# Mutations in an antibody Fv modelled against OmpK

The starting design is an antibody Fv that lies across the β-strands and adjoining loops of OmpK, an outer membrane protein from Gammaproteobacteria.

Target sequence: QKVGLGSDINVPWFGKVGLNLYGTYDSNKKDWNGFQISTNWFKPFYFFENGSFISYQGYIDYQFGMEDEYSQASNGGAMFNGIYWHSDRFAVGYGLKGYKDIYGIKDTNSFKSTGFGHYLAVTYKF

Starting design: VH: EVQLLESGGGLVQPGGSLRLSCAASGFTFSDYDMSWVRQAPGKGLEWVSSINADTGTAYYADSVKGRFTISRDNSKNTLYLQMNSLRAEDTAVYYCARLDSFYYYPARGMPVWGQGTTVTVSS VL: QAVLTQPASLSASPGASASLTCTLRSGFDVRGYFIYWYQQKPGSPPQYLLRYLRNGNKQQGSGVPSRFSGSKDASANAGILLISGLQSEDEADYYCMIQDFYSAVFGGGTKLTVL

Structure prediction before any mutation:
Amino acid sequence: QKVGLGSDINVPWFGKVGLNLYGTYDSNKKDWNGFQISTNWFKPFYFFENGSFISYQGYIDYQFGMEDEYSQASNGGAMFNGIYWHSDRFAVGYGLKGYKDIYGIKDTNSFKSTGFGHYLAVTYKF
Amino acid sequence: EVQLLESGGGLVQPGGSLRLSCAASGFTFSDYDMSWVRQAPGKGLEWVSSINADTGTAYYADSVKGRFTISRDNSKNTLYLQMNSLRAEDTAVYYCARLDSFYYYPARGMPVWGQGTTVTVSS
Amino acid sequence: QAVLTQPASLSASPGASASLTCTLRSGFDVRGYFIYWYQQKPGSPPQYLLRYLRNGNKQQGSGVPSRFSGSKDASANAGILLISGLQSEDEADYYCMIQDFYSAVFGGGTKLTVL
């Protein structure tokens, strides 16, 4: 179960940036299992005549207070920067993601919790 | 048929509290962000608060921050607005609205509205 | 902070056209915002009419007649709702709205009278 509070911040010369805090409540343990501070942005910067547009968007997440049995770190984070083309029903994006100790886990041979990657995304809106 | 039905309005003294409910039906409630919008007598529409479906994150207009709390119970298909420290200027019809599932993330509209519930704050 | 300004009232004759403006405060570029339009008749909740970003990216609300259309005047930093072929049932309050990230902003509304 997730609960959170968020706000918008107007950054001069850029636009709106979201600032959010979430918590996850473990009802079996009757206690909190992790919190996340998120910052995110969405900046359209080019508009085509047909109404499609390109945006710069991304997020920075910081995670803390993870108490799972397999957690080797109580903190972790991720960030993403992407360029998206938007139409009325679709968005297609390419971005770069960096993460460290994601989900409070250190790297293993079978799971990389710290790394850097290239991501393609297709999102459909009904 | 998508429906939103508000309830819980009434007469309350300044400084008092009131909790509004909005019962949702005809759609998968847990998939949609929800909002409260109010309209003072003879005045225009004013956004009050929104709540994200995925993260439960709440957002508030400056005029209500610290006094109002939006929440949702997906098991009951119900949206709530807890209003504390009520003032005369909070007198309005309060509408529950469903936000558009349109992808353009920060540019959502409100295509579905309830019929409203009236809150009167008067001594 | 974003602000939308609408004239308080507008009158037009049946069969004519009405052009309702929704001006975005300077410092914000109307070209980058979807402008949402709502109609409200006395005693009723608002009804969604349409949204408009550009000619190639717009949507008519379900059941909304094609005589309602959206556009923008970039030199005035304004969205426009055009209602052609005015009918008596078009007499109503009209609101514009933008979503600025997580915040919604409504205009003050225009009362359209059809005489």

All structures and mutational effects described here are computed, not measured. Numbering is sequential along each chain; antibody residues are marked VH or VL, and unmarked residues belong to OmpK.

In CDR-H2, VH G56 and VH A58 form main-chain hydrogen bonds with the target strand carrying G4 and G6. CDR-H3 reaches F42 and K125, while CDR-L2 rests against F47, G51 and F53. CDR-L3 covers the area around D8 and N40, with a salt bridge from VL D100 to K16.

## VL Y102H

VL Y102 in CDR-L3 lies against G18 and hydrogen-bonds to N40 and, through its backbone, to D8. With histidine here, predicted binding is improved. The backbone bond persists, and the new side chain contacts D8 and adds a hydrogen bond to it. An imidazole is a good partner for a carboxylate, which may explain the gain. The mutation is carried forward.

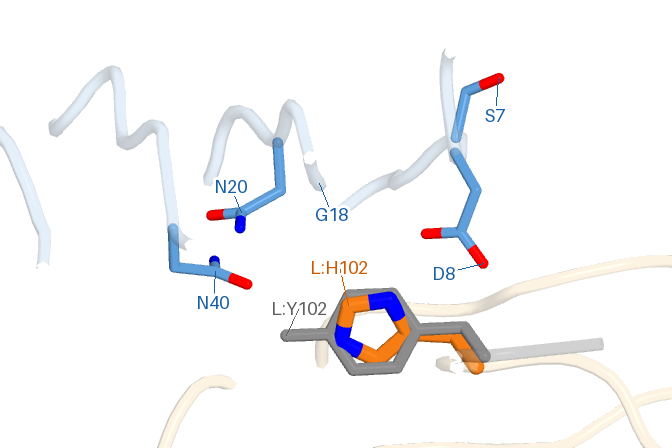
VL Y102H, with the old side chain in gray, the new one in orange, and target residues including D8, G18 and N40 in blue. These views use one predicted model apiece and draw its polar contacts as dashes; the text counts only contacts that most of the models share.

## VL G32E

VL G32 in CDR-L1 only grazes F47. Predicted affinity increases when it becomes glutamate. The new side chain rests on F47, so the benefit probably comes from its methylene groups covering a ring that glycine could hardly reach. This mutation is also kept.

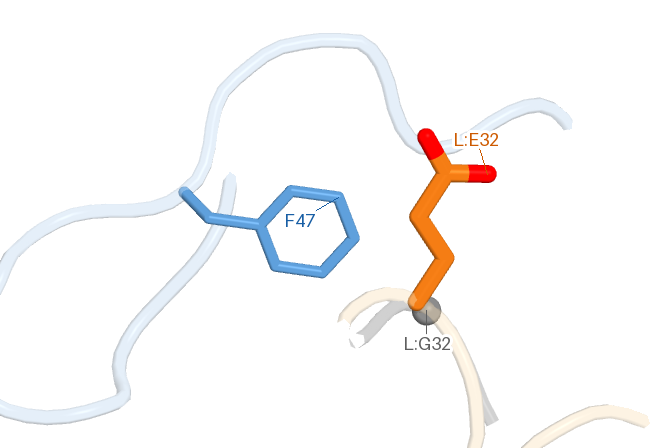
VL G32E beside target F47.

## VH S101N

VH S101 in CDR-H3 has no consistent contact with OmpK. Asparagine leaves predicted binding unchanged. It finds no lasting partner either, and serine is retained.

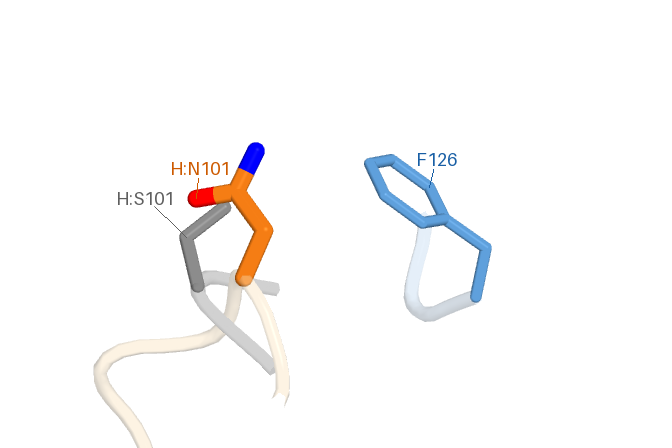
VH S101N shown with target F126.

## VH T57I

VH T57 in CDR-H2 sits against G4, L5 and N20. The isoleucine mutant has about the same predicted affinity as the best design so far. It gains Y22 but loses G4, possibly an even trade, and is not adopted.

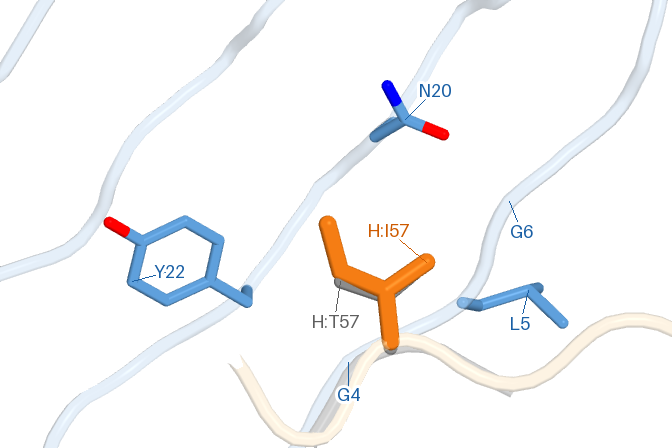
VH T57I among target G4, L5, N20 and Y22.

## VH T57V/VH Y104D/VL R31G

This mutant changes VH T57 again, along with VH Y104, which now only brushes F42, and VL R31, which is in marginal contact with F47. The modelled interface improves.

Valine keeps G4, L5 and N20 and adds Y22, plausibly because it offers threonine's shape with a fully nonpolar surface. VH D104 and VL G31 remain peripheral, while VH Y105 settles onto F42. The gain cannot be assigned to any one mutation, and all three are carried forward.

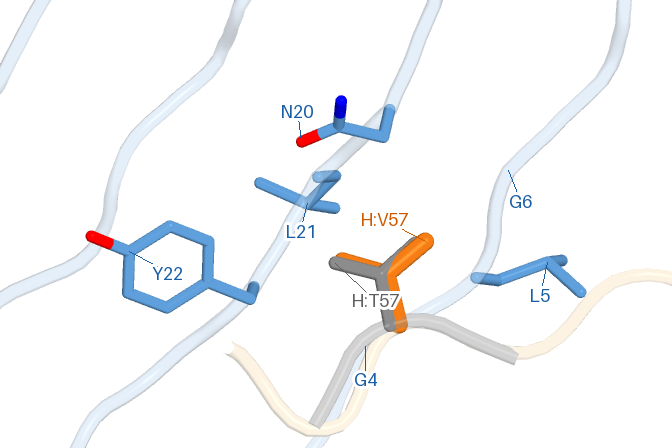
VH T57V with target G4, L5, N20 and Y22.

## VL R54P

VL R54 in CDR-L2 lies along F47 and G51. Predicted binding is reduced by proline, which keeps only F47. Nearby, VL E32 loses F47, VL L53 loses F53, and VL N57 loses its hydrogen bond to G51. These wider losses suggest that proline's constrained backbone changes how the loop sits. Arginine stays.

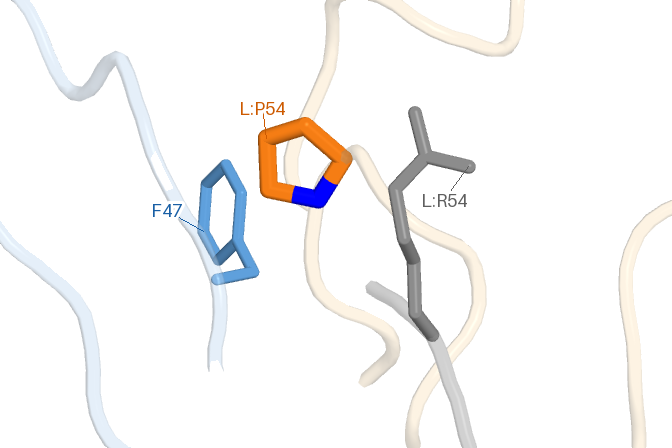
VL R54P near target F47, with the previous binder superimposed on the new pose.

## VH G56L/VH Y59Q/VL N57H

VH G56 pairs with the backbone of G4, and VH Y59 covers G6 and S7. VL N57 hydrogen-bonds to the G51 backbone and touches D88. Replacing all three makes predicted affinity decrease sharply.

The mutant cannot be placed reliably on OmpK, so its contacts offer no explanation. Disturbing bonds to the target backbone from both chains at once is one possible cause. The mutations are discarded.

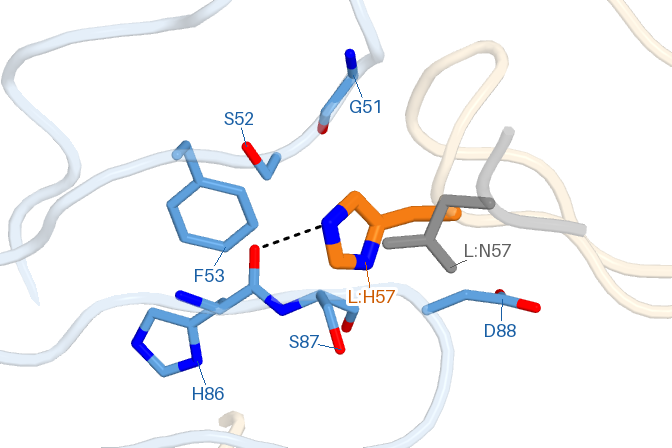
VL N57H with target residues including G51, F53 and D88.

## VL G56S

VL G56 in CDR-L2 makes only slight contact with N50, G51 and D88. With serine, the modelled interface deteriorates. The new residue contacts N50 and hydrogen-bonds to the backbones of N50 and G51, so the contacts do not account for the loss. The loop may prefer a conformation more accessible to glycine, which is retained.

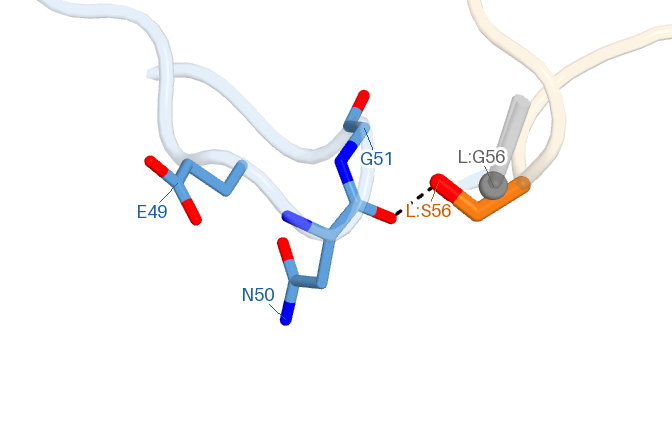
VL G56S next to target E49, N50 and G51.

## VH G56S/VH A58Q/VL L53S

VH G56 and VH A58 provide the main-chain pairing with G4 and G6, while VL L53 rests on F47 and F53. Predicted binding is greatly reduced in this mutant.

VH Q58 preserves its backbone bonds, but VH S56 loses the bond to G4. VL S53 gives up both phenylalanines, and VL N57 no longer bonds to G51. Weaker strand pairing and lost hydrophobic contact could both contribute. None of the mutations is kept.

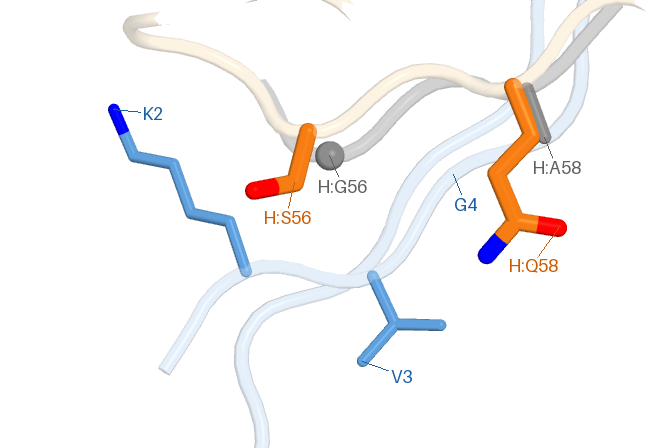
VH A58Q and VH G56S alongside target K2, V3 and G4.

## VH V57S/VH Y103L/VL E32Y

VH V57 contacts G4, L5, N20 and Y22, VH Y103 has no stable partner at this stage, and VL E32 lies on F47. Relative to the best design so far, the modelled interface deteriorates markedly.

VH S57 hydrogen-bonds to N20 but loses valine's other contacts. VH L103 reaches R89, F90, A91 and T123, and VL Y32 stays on F47. Lost nonpolar packing at VH 57 is a plausible cause, though it is not tested separately. The mutant is set aside.

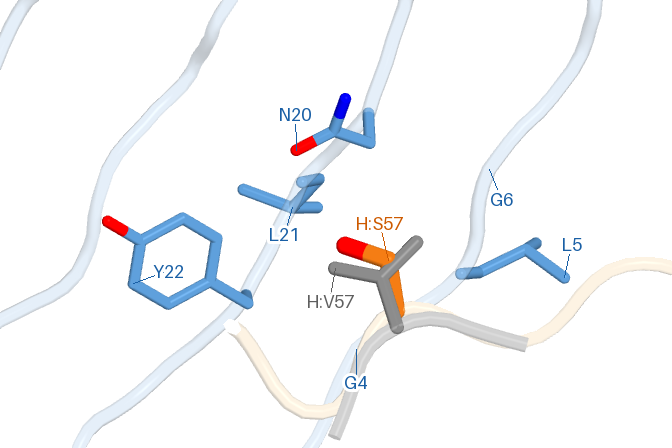
VH V57S with target G4, L5, N20 and Y22.

## VL S103A

VL S103 in CDR-L3 now makes only glancing contact with D8. Predicted affinity holds steady with alanine, which touches D8 just as lightly. The hydroxyl appears to contribute little, and the design keeps serine.

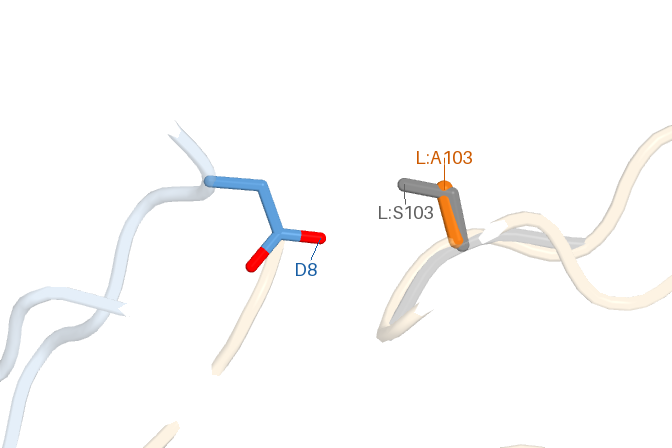
VL S103A near target D8.

## VH G56N/VL G31R/VL G56S

Three glycines change together: VH G56, bonded to the G4 backbone; VL G31, at the edge of F47; and VL G56, close to N50, G51 and D88. Predicted binding is reduced.

VH N56 keeps the G4 bond and adds one to the K2 backbone, while the restored VL R31 has no consistent contact. VL S56 bonds to the backbones of E49, N50 and G51. Because VL G56S is unfavorable alone, it may explain the loss without help from the other two. All three glycines remain.

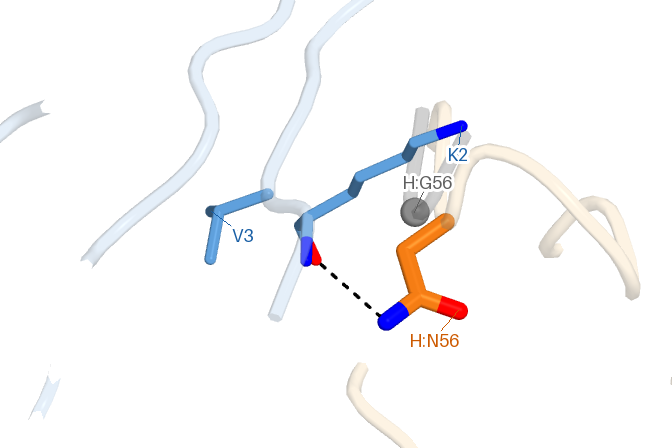
VH G56N beside target K2 and V3.

## VH Y105G

VH Y105 in CDR-H3 leans on F42. When glycine removes the ring, predicted binding is essentially unchanged. Little contact with F42 remains at this position, suggesting that this aromatic pairing is dispensable. The mutation is not carried forward.

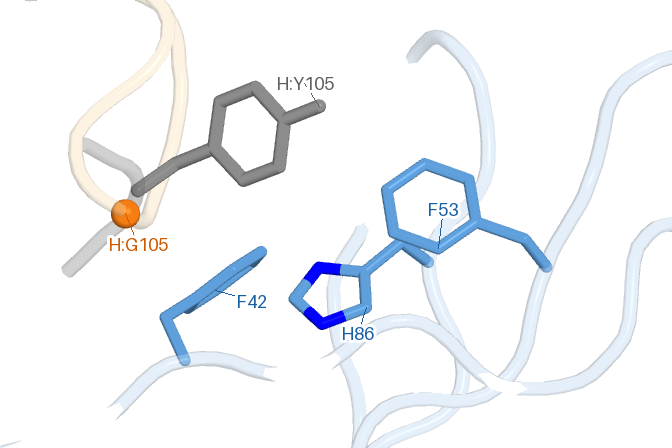
VH Y105G with target F42, F53 and H86.

## VH T55D/VL E32L/VL F101W

VH T55 touches Y22, VL E32 touches F47, and VL F101 sits among D8, K16, V17, G18, N40 and W41. The combination produces a large decrease in predicted affinity.

VH D55 and VL L32 keep the same partners. VL W101 loses G18 but gains F42 and a hydrogen bond to N40. These modest changes do not explain so large a loss, although the bulkier indole or a charge beside Y22 might be costly. The mutant is dropped.

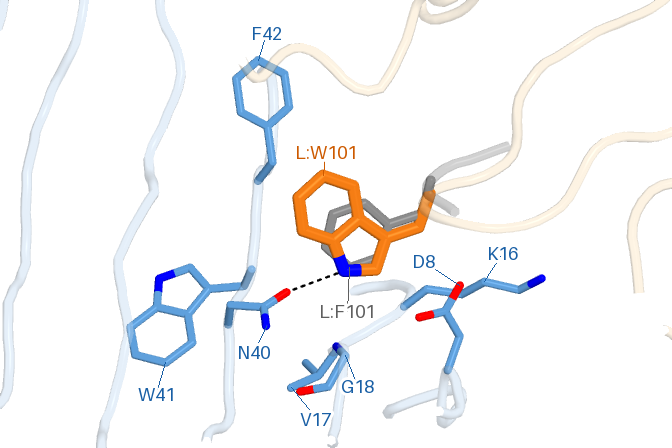
VL F101W among target residues including K16, G18, N40 and F42.

## Final design

The best design overall carries VH T57V/VH Y104D/VL R31G/VL G32E/VL Y102H, and its predicted binding is greatly improved over the start. Its interface is modelled with confidence.

Final sequence: VH: EVQLLESGGGLVQPGGSLRLSCAASGFTFSDYDMSWVRQAPGKGLEWVSSINADTGVAYYADSVKGRFTISRDNSKNTLYLQMNSLRAEDTAVYYCARLDSFYDYPARGMPVWGQGTTVTVSS VL: QAVLTQPASLSASPGASASLTCTLRSGFDVGEYFIYWYQQKPGSPPQYLLRYLRNGNKQQGSGVPSRFSGSKDASANAGILLISGLQSEDEADYYCMIQDFHSAVFGGGTKLTVL

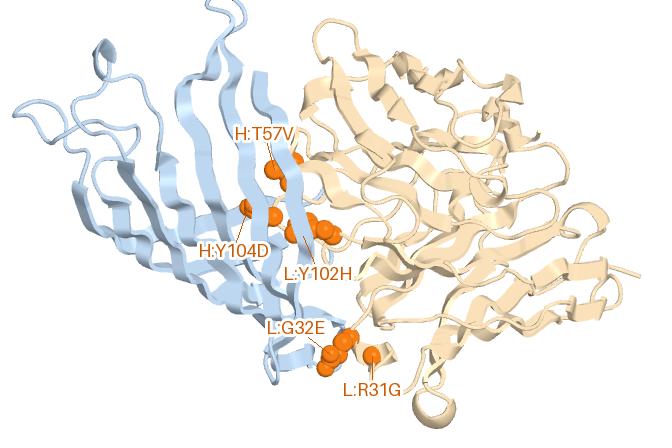
The final complex, with OmpK in pale blue, the Fv in pale orange, and side chains that differ from the start as orange spheres.

## What OmpK wants from a binder

The predictions favor a CDR-H2 that pairs with the backbone of G4 and G6 through VH G56 and VH A58, with a β-branched residue such as valine at VH 57. In CDR-L3, they favor histidine at VL 102 as a hydrogen-bond partner for D8, alongside the retained VL F101 ring and the VL D100 salt bridge to K16. Around F47 and F53, the preferred design supplies side chains with aliphatic reach, namely VL E32, VL L53 and VL R54, while VL N57 bonds to the G51 backbone. VH 101, VH 105 and VL 103 tolerate the substitutions tried.

The predictions argue against proline at VL 54 and serine at VL 56. Replacing VH G56, enlarging VL F101, or placing serine at VH 57 or VL 53 also warrants caution, though that evidence comes only from combined mutations. Extra hydrogen bonds alone are an unreliable guide to predicted affinity on this surface.